User: The target is methylated-DNA--protein-cysteine methyltransferase from Arachidicoccus soli.

Target sequence: MIFRRKQSNIAFSKKSSISRYYITFTKDTMLYYSYIETPVGLMQIEANEVATTSILFVDEKEDDIEESSLTKMAAKQLNEYFDKKRKSFNIPLAIDGSAFQQSVWEHVEGIPFGKTATYLHVSKQLNNAGSVRAVGAANGKNRFAIVIPCHRVIAANGGLTGYAWGLWRKEWLLQHEGVIKQTKLFD

Starting minibinder: MSEKEKIKKELEKIADELMDIHFDLVKQLNAVANDKSEEGKAKRKELLKEIKEVIEAMIAVIEALDKLQ

A model of the two together, with the target as the first chain:
Amino acid sequence: MIFRRKQSNIAFSKKSSISRYYITFTKDTMLYYSYIETPVGLMQIEANEVATTSILFVDEKEDDIEESSLTKMAAKQLNEYFDKKRKSFNIPLAIDGSAFQQSVWEHVEGIPFGKTATYLHVSKQLNNAGSVRAVGAANGKNRFAIVIPCHRVIAANGGLTGYAWGLWRKEWLLQHEGVIKQTKLFD
Amino acid sequence: MSEKEKIKKELEKIADELMDIHFDLVKQLNAVANDKSEEGKAKRKELLKEIKEVIEAMIAVIEALDKLQ
Repeated sequence: MIFRRKQSNIAFSKKSSISRYYITFTKDTMLYYSYIETPVGLMQIEANEVATTSILFVDEKEDDIEESSLTKMAAKQLNEYFDKKRKSFNIPLAIDGSAFQQSVWEHVEGIPFGKTATYLHVSKQLNNAGSVRAVGAANGKNRFAIVIPCHRVIAANGGLTGYAWGLWRKEWLLQHEGVIKQTKLFD
Repeated sequence: MSEKEKIKKELEKIADELMDIHFDLVKQLNAVANDKSEEGKAKRKELLKEIKEVIEAMIAVIEALDKLQ
């Protein structure tokens, strides 16, 4: 199924030294898909002709999809991440969100592999220290699993609190990155 | 630093530069997204061609980095 998205005017954020976000939409845009099998489930990569539009965990593949060079490149980089061969990404993203959401995701994207930030820290970087809940809500709207690394945002007490794709995936990703110790369960 | 490490660093720099070029091209594309003139249509077609060329260059750089691992 081809999904089309009406063009919305989205503020271009000035490029940072750490990450870049792109929002683009052309009239009658065709959508392309690639899928990867990962230790934490099936991932779907969606793109138009110019940028990746979502990276999600899904239960099953869509039928009758077409891949693109862009979805294949994103898939390759994500596979490299799971193989511990890649710690950062060069994947063009089409960001669609409010100015506040985009500012949250830009700061979150800057959190390096193997590091974390607190919701409070992110809120303070946005000159809005009283909006920890707003940062959490913005992370819940993230459409780019792993590449916008909201799994690296945790509570001040170290609690994981939430993740758009389930706390077990957040825990796994943090263990994969060496943030928390990987353990076997013997019960 | 080994020759392999120097090449790897240069490829990583090129990948970052290609992301910059892509961002600028998309910014230009969005600036003419609603231009219904023939000039606007021609500009969008050229920008889409350039964006596709940048994506192909990104793929080539990512493949080269993979071969150096």

Reply: All structures and binding effects here are model predictions, not experimental findings.

User: Binder Val26 rests on target Tyr22, and Glu63 grazes target Lys76. Does Val26 to Glu with Glu63 to Ile raise, lower or preserve binding?

Reply: It lowers predicted binding sharply, and no reliable pose emerges. Putting a charge against an aromatic ring may be costly, though neither substitution is tested alone.

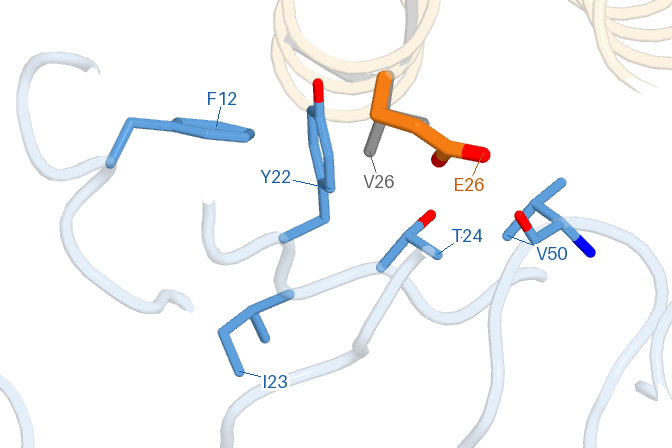
Val26 to Glu overlaid on the earlier pose near target Tyr22, with the old side chain gray, the new one orange and target residues blue. Here and below, any dashes link polar atoms that lie close in one sampled model; a bond that most other predictions lack is treated as absent in the text.

User: Binder Ile62 lies against target Met73, Lys76 and Gln77, while Asp66 forms a salt bridge with that lysine. Would ordering Ile62 to Ala with Asp66 to Asn give me a better binder?

Reply: No, a much worse one is predicted. Both new residues merely brush the target, although binder Glu63 picks up the salt bridge. Alanine is probably too small to cover this patch, and asparagine lacks the charge.

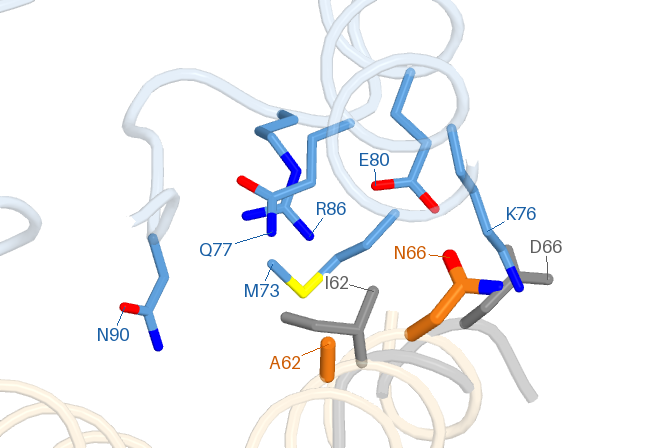
Ile62 to Ala and Asp66 to Asn, with target Met73, Lys76 and Gln77.

User: Binder Asn30 hydrogen-bonds to target Thr24 and the backbone of target Ile23. How does Asn30 to Ser affect the favourability of binding?

Reply: It goes down in the model. The binder shifts, and serine makes only glancing contact with target Tyr22 and Ile23. In this setting it seems too short to keep those hydrogen bonds.

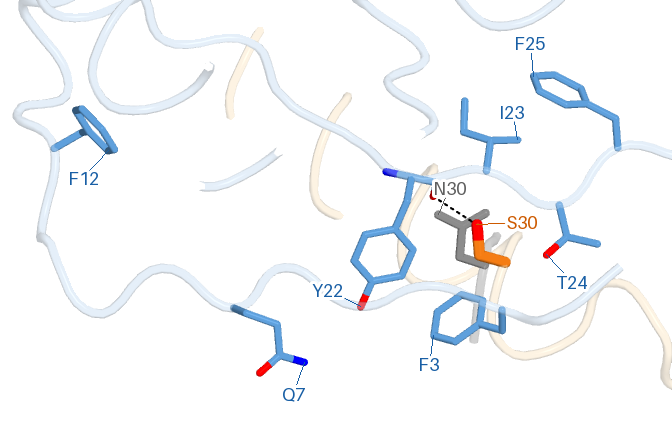
Asn30 to Ser, with target Tyr22, Ile23 and Thr24.

User: Binder Ala15 just reaches target Asn90. Does Ala15 to Tyr raise, lower or preserve binding?

Reply: It lowers predicted binding. Tyrosine leans on target Asn90, but the pose moves: binder Asp16 loses its hydrogen bond there, and binder Met19 leaves target Asn90 and Ile91. The ring appears to displace its neighbours, so the starting design stays.

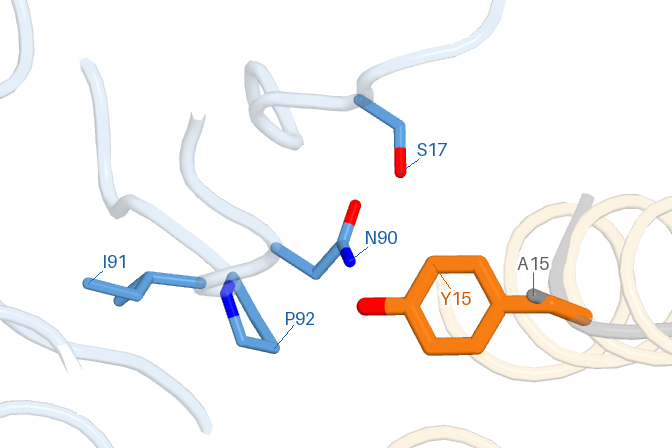
Ala15 to Tyr, with the old binder overlaid on the new pose, near target Asn90 and Ile91.

User: Binder Ala33, in the loop, has no lasting contact, and Ile59 sits against target Ser69 and Met73. Would Ala33 to Met with Ile59 to Leu make a better binder?

Reply: Yes, a better one is predicted, and it becomes the best design so far. Methionine brushes target Phe25, leucine keeps both partners, and a shift brings binder Ile55 against target Ser69. The second helix may sit more snugly, but the credit cannot be divided.

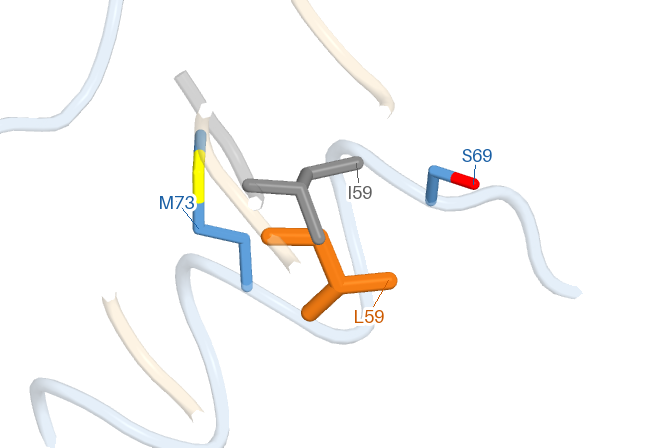
Ile59 to Leu, with target Ser69 and Met73.

User: Binder Leu59 now covers target Ser69 and Met73. What does Leu59 to Glu do to the favourability of binding?

Reply: It goes down steeply in the prediction. Glutamate gains a hydrogen bond to target Ser69 and a salt bridge with target Lys72, but binder Glu56, Ile62 and Glu63 lose contacts. The new bonds probably cannot repay the cost of stripping water from a charge beside methionine.

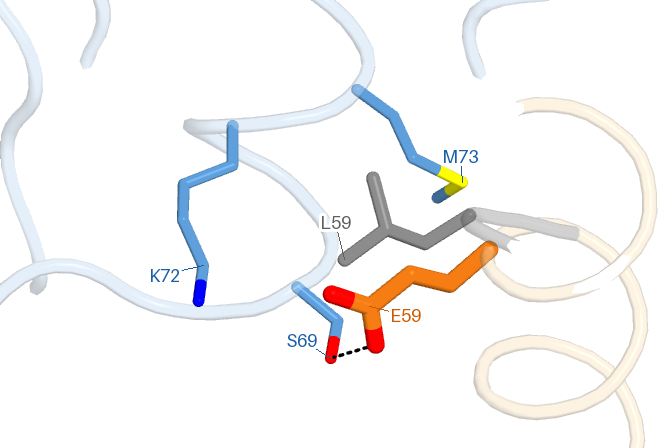
Leu59 to Glu, with target Ser69, Lys72 and Met73.

User: Binder Ala15 skims target Asn90, and Phe23 now lies against target Arg20. Does Ala15 to Tyr with Phe23 to His raise, lower or preserve binding?

Reply: It lowers predicted binding greatly. In a shifted pose, tyrosine reaches target Met73 and Asn90, but histidine finds no stable partner and binder Met58 leaves target Pro92. Tyrosine is already unfavourable alone, and the smaller, more polar ring at 23 may add to the loss.

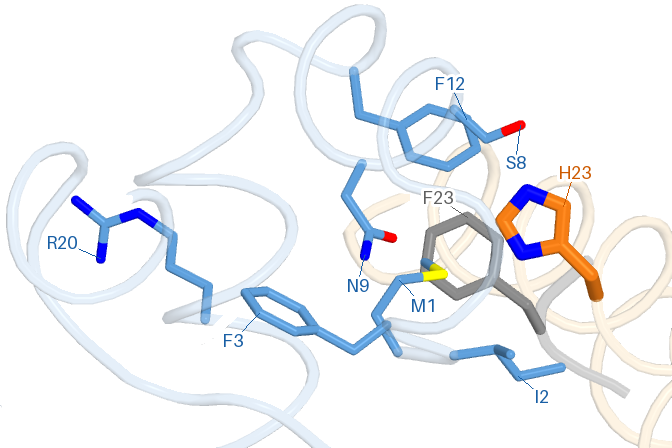
Phe23 to His, with target Phe12 and Arg20.

User: Binder His22 touches target Pro92 and hydrogen-bonds to the backbone of target Val50, while Glu56 bonds to target Ser69. Would changing both to Leu give me a better binder?

Reply: No, a far worse one is expected, with no dependable pose. Leucine side chains can make neither hydrogen bond, which may remove what positions the helices.

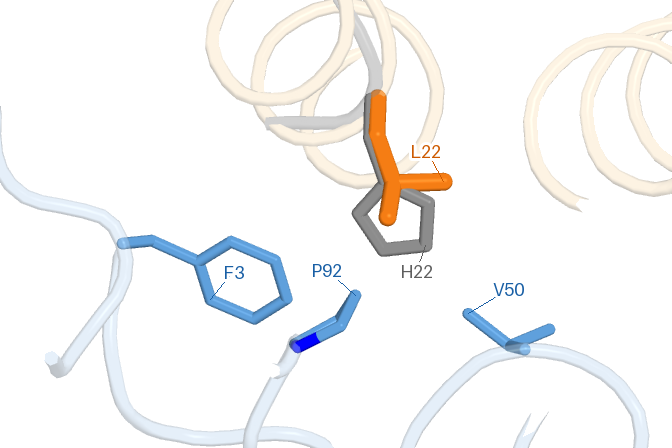
His22 to Leu overlaid on the earlier pose, with target Val50 and Pro92.

User: Binder Ala15 borders target Asn90, Phe23 meets target Arg20, Met58 spans target Met73 and Pro92, and Leu59 covers target Ser69 and Met73. How is binding affected by Ala15 to Asp, Phe23 to Leu, Met58 to Leu and Leu59 to Val?

Reply: Its computed favourability drops a long way. The pose shifts, and Asp15 bonds to target Asn90 while binder Asp16 lets go. Val59 keeps its partners, but Leu23 hardly reaches the target and Leu58 loses contact. Reduced nonpolar coverage is a plausible cause.

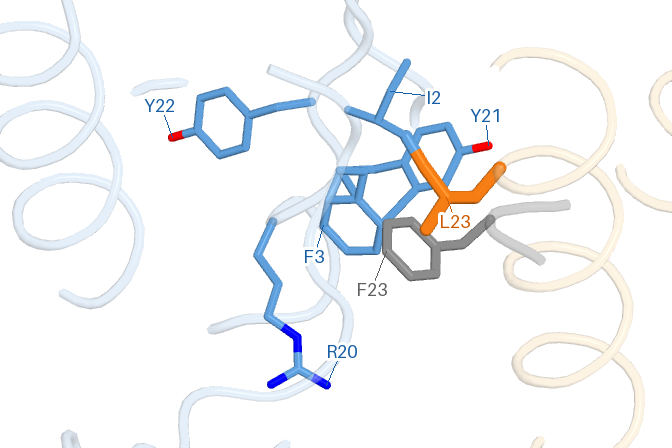
Phe23 to Leu, with target Arg20, Tyr21 and Tyr22.

User: Binder Phe23 meets target Arg20, and Met33 grazes target Phe25. Binder Ile55 nestles among target Val50, Ser69 and Leu70, and Asp66 pairs with target Lys76. Does combining Phe23 to Leu, Met33 to Gln, Ile55 to Leu and Asp66 to Leu raise, lower or preserve binding?

Reply: It lowers predicted binding severely, leaving no trustworthy pose. Losing a ring and a salt bridge while reshaping a well-enclosed side chain may be too much at once.

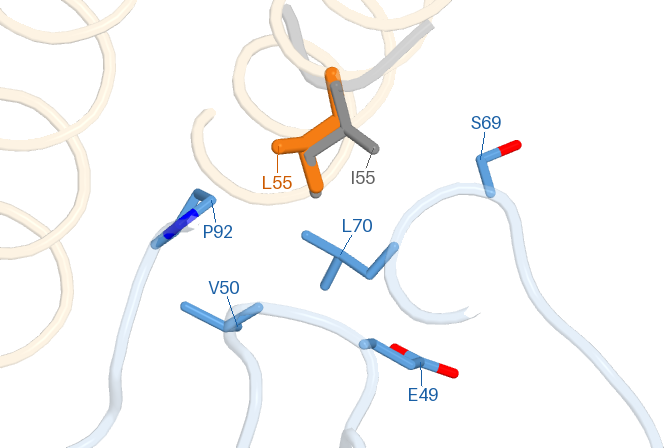
Ile55 to Leu overlaid on the earlier pose, with target Val50, Ser69 and Leu70.

User: Binder Asn30 now only skims target Tyr22 and Ile23, as Leu48 does target Glu49 and Val50. Binder Ile62 contacts target Met73, Lys76 and Gln77, and Asp66 pairs with the lysine. Would Asn30 to Ser, Leu48 to Gln, Ile62 to Val and Asp66 to Glu give me a better binder?

Reply: Yes, by prediction, and this is now the best design so far. Val62 keeps all three partners, Glu66 keeps the salt bridge, and Gln48 is out of contact. In the shifted pose, Ser30 meets target Ile10 and Phe12, and binder Phe23, Val26 and Lys27 also gather around Phe12. That new patch may explain the gain. Serine may be tolerable here because Asn30 has already lost its hydrogen bonds.

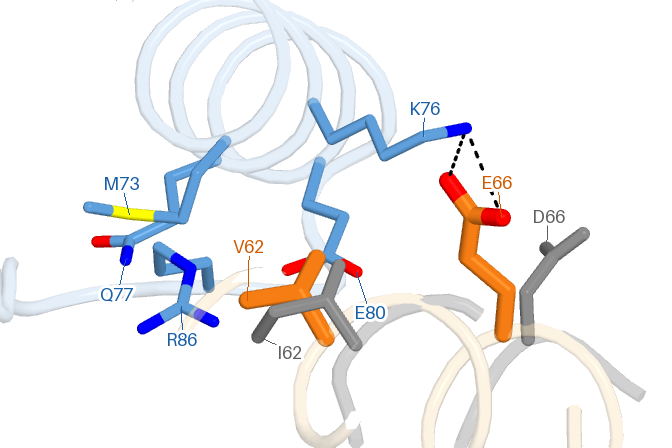
Ile62 to Val and Asp66 to Glu, with target Met73, Lys76 and Gln77.

User: Binder Phe23 now touches target Phe12 and Tyr21, Gln48 is free, and Glu56 grazes target Ser69. Binder Leu59 sits among target Ser69, Lys72, Met73 and Lys76. How is binding affected by Phe23 to Arg, Gln48 to Leu, Glu56 to Leu and Leu59 to Phe?

Reply: Its modelled favourability falls sharply, and no convincing pose is found. Phenylalanine may crowd the target helix, and arginine may suit the aromatic patch poorly, but no single cause is isolated.

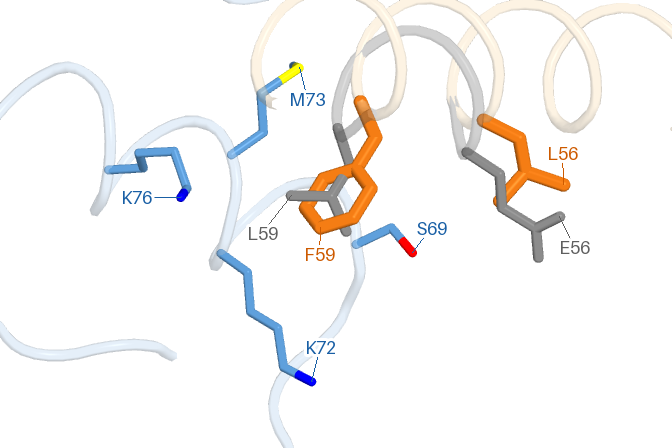
Leu59 to Phe and Glu56 to Leu, with target Ser69, Lys72, Met73 and Lys76.

User: Binder Gln48 has no lasting target contact. Does Gln48 to Leu alone raise, lower or preserve binding?

Reply: It raises predicted binding, making this the best design so far. The restored leucine only brushes target Glu49 and Val50, and binder Lys27 leaves target Phe12, so the contacts hardly explain the gain.

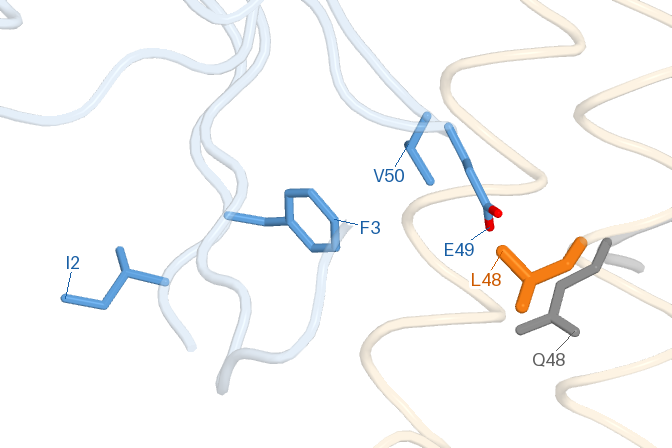
Gln48 to Leu, with target Glu49 and Val50.

User: Binder Phe23 rests on target Tyr21, and Glu63 on target Lys76. Would Phe23 to Ile with Glu63 to Asp give me a better binder?

Reply: No, a worse one is predicted. Aspartate forms a salt bridge with the lysine, but isoleucine loses touch with the target. An exposed charge pair probably does not make up for the aromatic contact.

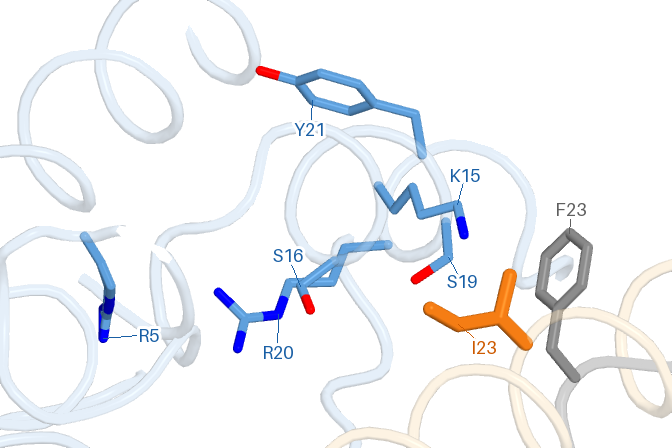
Phe23 to Ile, with target Arg20 and Tyr21.

User: Binder Ala15 touches target Asn90, Lys27 is free, Met33 skims target Phe25 and Thr26, and Leu59 contacts target Ser69, Lys72, Met73 and Lys76. How is binding affected by Ala15 to Leu, Lys27 to Ile, Met33 to Leu and Leu59 to Gln?

Reply: Its predicted favourability goes down markedly. Leu15 still meets target Asn90, while Ile27 and Leu33 hold nothing. Gln59 hydrogen-bonds to target Ser69 but gives up its other partners, again suggesting that this site prefers a hydrophobic side chain.

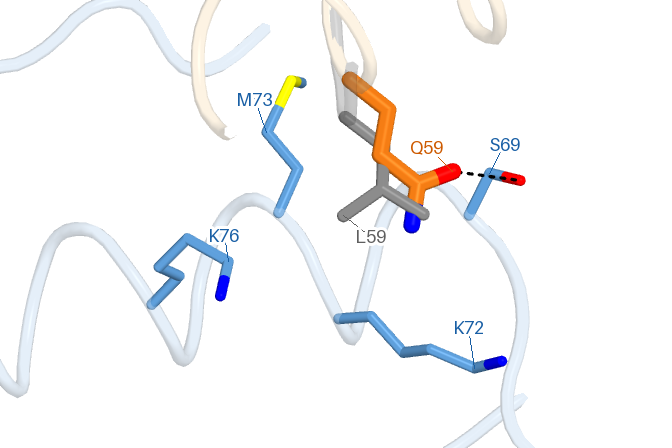
Leu59 to Gln, with target Ser69, Lys72, Met73 and Lys76.

User: Binder Asp16 hydrogen-bonds to target Asn90, and Met33 skims target Phe25 and Thr26. Does Asp16 to Glu with Met33 to Leu raise, lower or preserve binding?

Reply: It lowers predicted binding drastically, with no reliable pose. The longer acid may misplace the hydrogen bond, though the loop substitution could also be responsible.

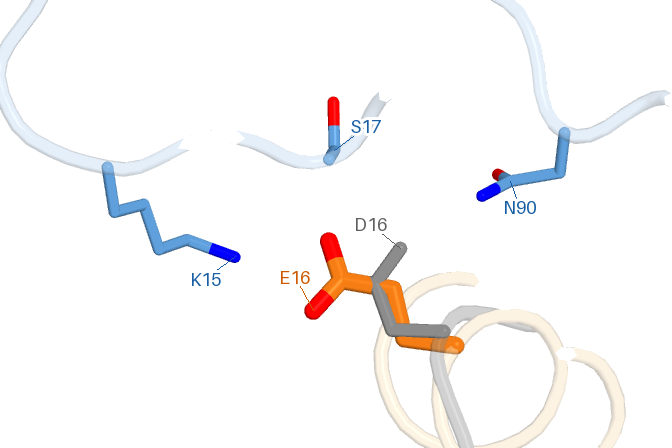
Asp16 to Glu overlaid on the earlier pose, with target Ser17 and Asn90.

User: Which design is best overall, and what does this target want?

Reply: The best is the variant made by Gln48 to Leu alone, predicted to bind far better than the start. It carries Asn30 to Ser, Ala33 to Met, Ile59 to Leu, Ile62 to Val and Asp66 to Glu.

Final sequence: MSEKEKIKKELEKIADELMDIHFDLVKQLSAVMNDKSEEGKAKRKELLKEIKEVIEAMLAVVEALEKLQ

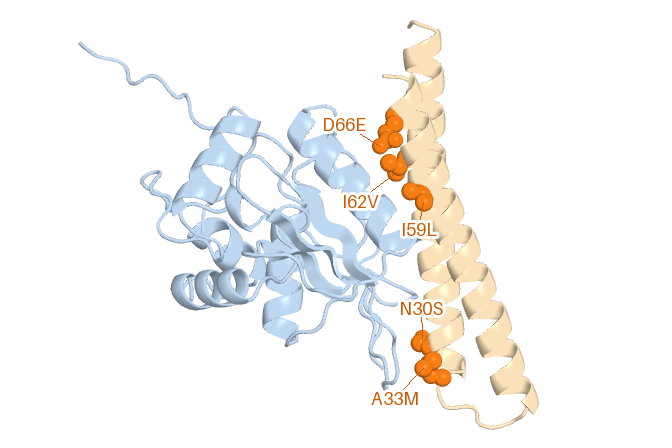
The final complex, with the target pale blue, the binder pale orange and side chains that differ from the start as orange spheres.

The predictions favour hydrophobic side chains of moderate size on the binder's second helix. Ile55, Met58, Leu59 and Val62 cover target Val50, Pro92 and the helix around Met73. An acid at binder position 66 pairs with target Lys76, and leucine is preferred to glutamine at 48.

On the first helix, they favour keeping Met19 against target Asn90 to Pro92, Phe23 on target Tyr21, and Val26 on target Ile23. Binder Asp16 and His22 supply hydrogen bonds to target Asn90 and the Val50 backbone.

The clearest things to avoid are a bulky ring at binder position 15 and a negative charge at 59. Variants that replace Phe23, shrink 62 to alanine or neutralise 66 also fare worse in the model, though always alongside other substitutions. A new hydrogen bond or salt bridge seems a poor trade when it costs the nonpolar contacts around it.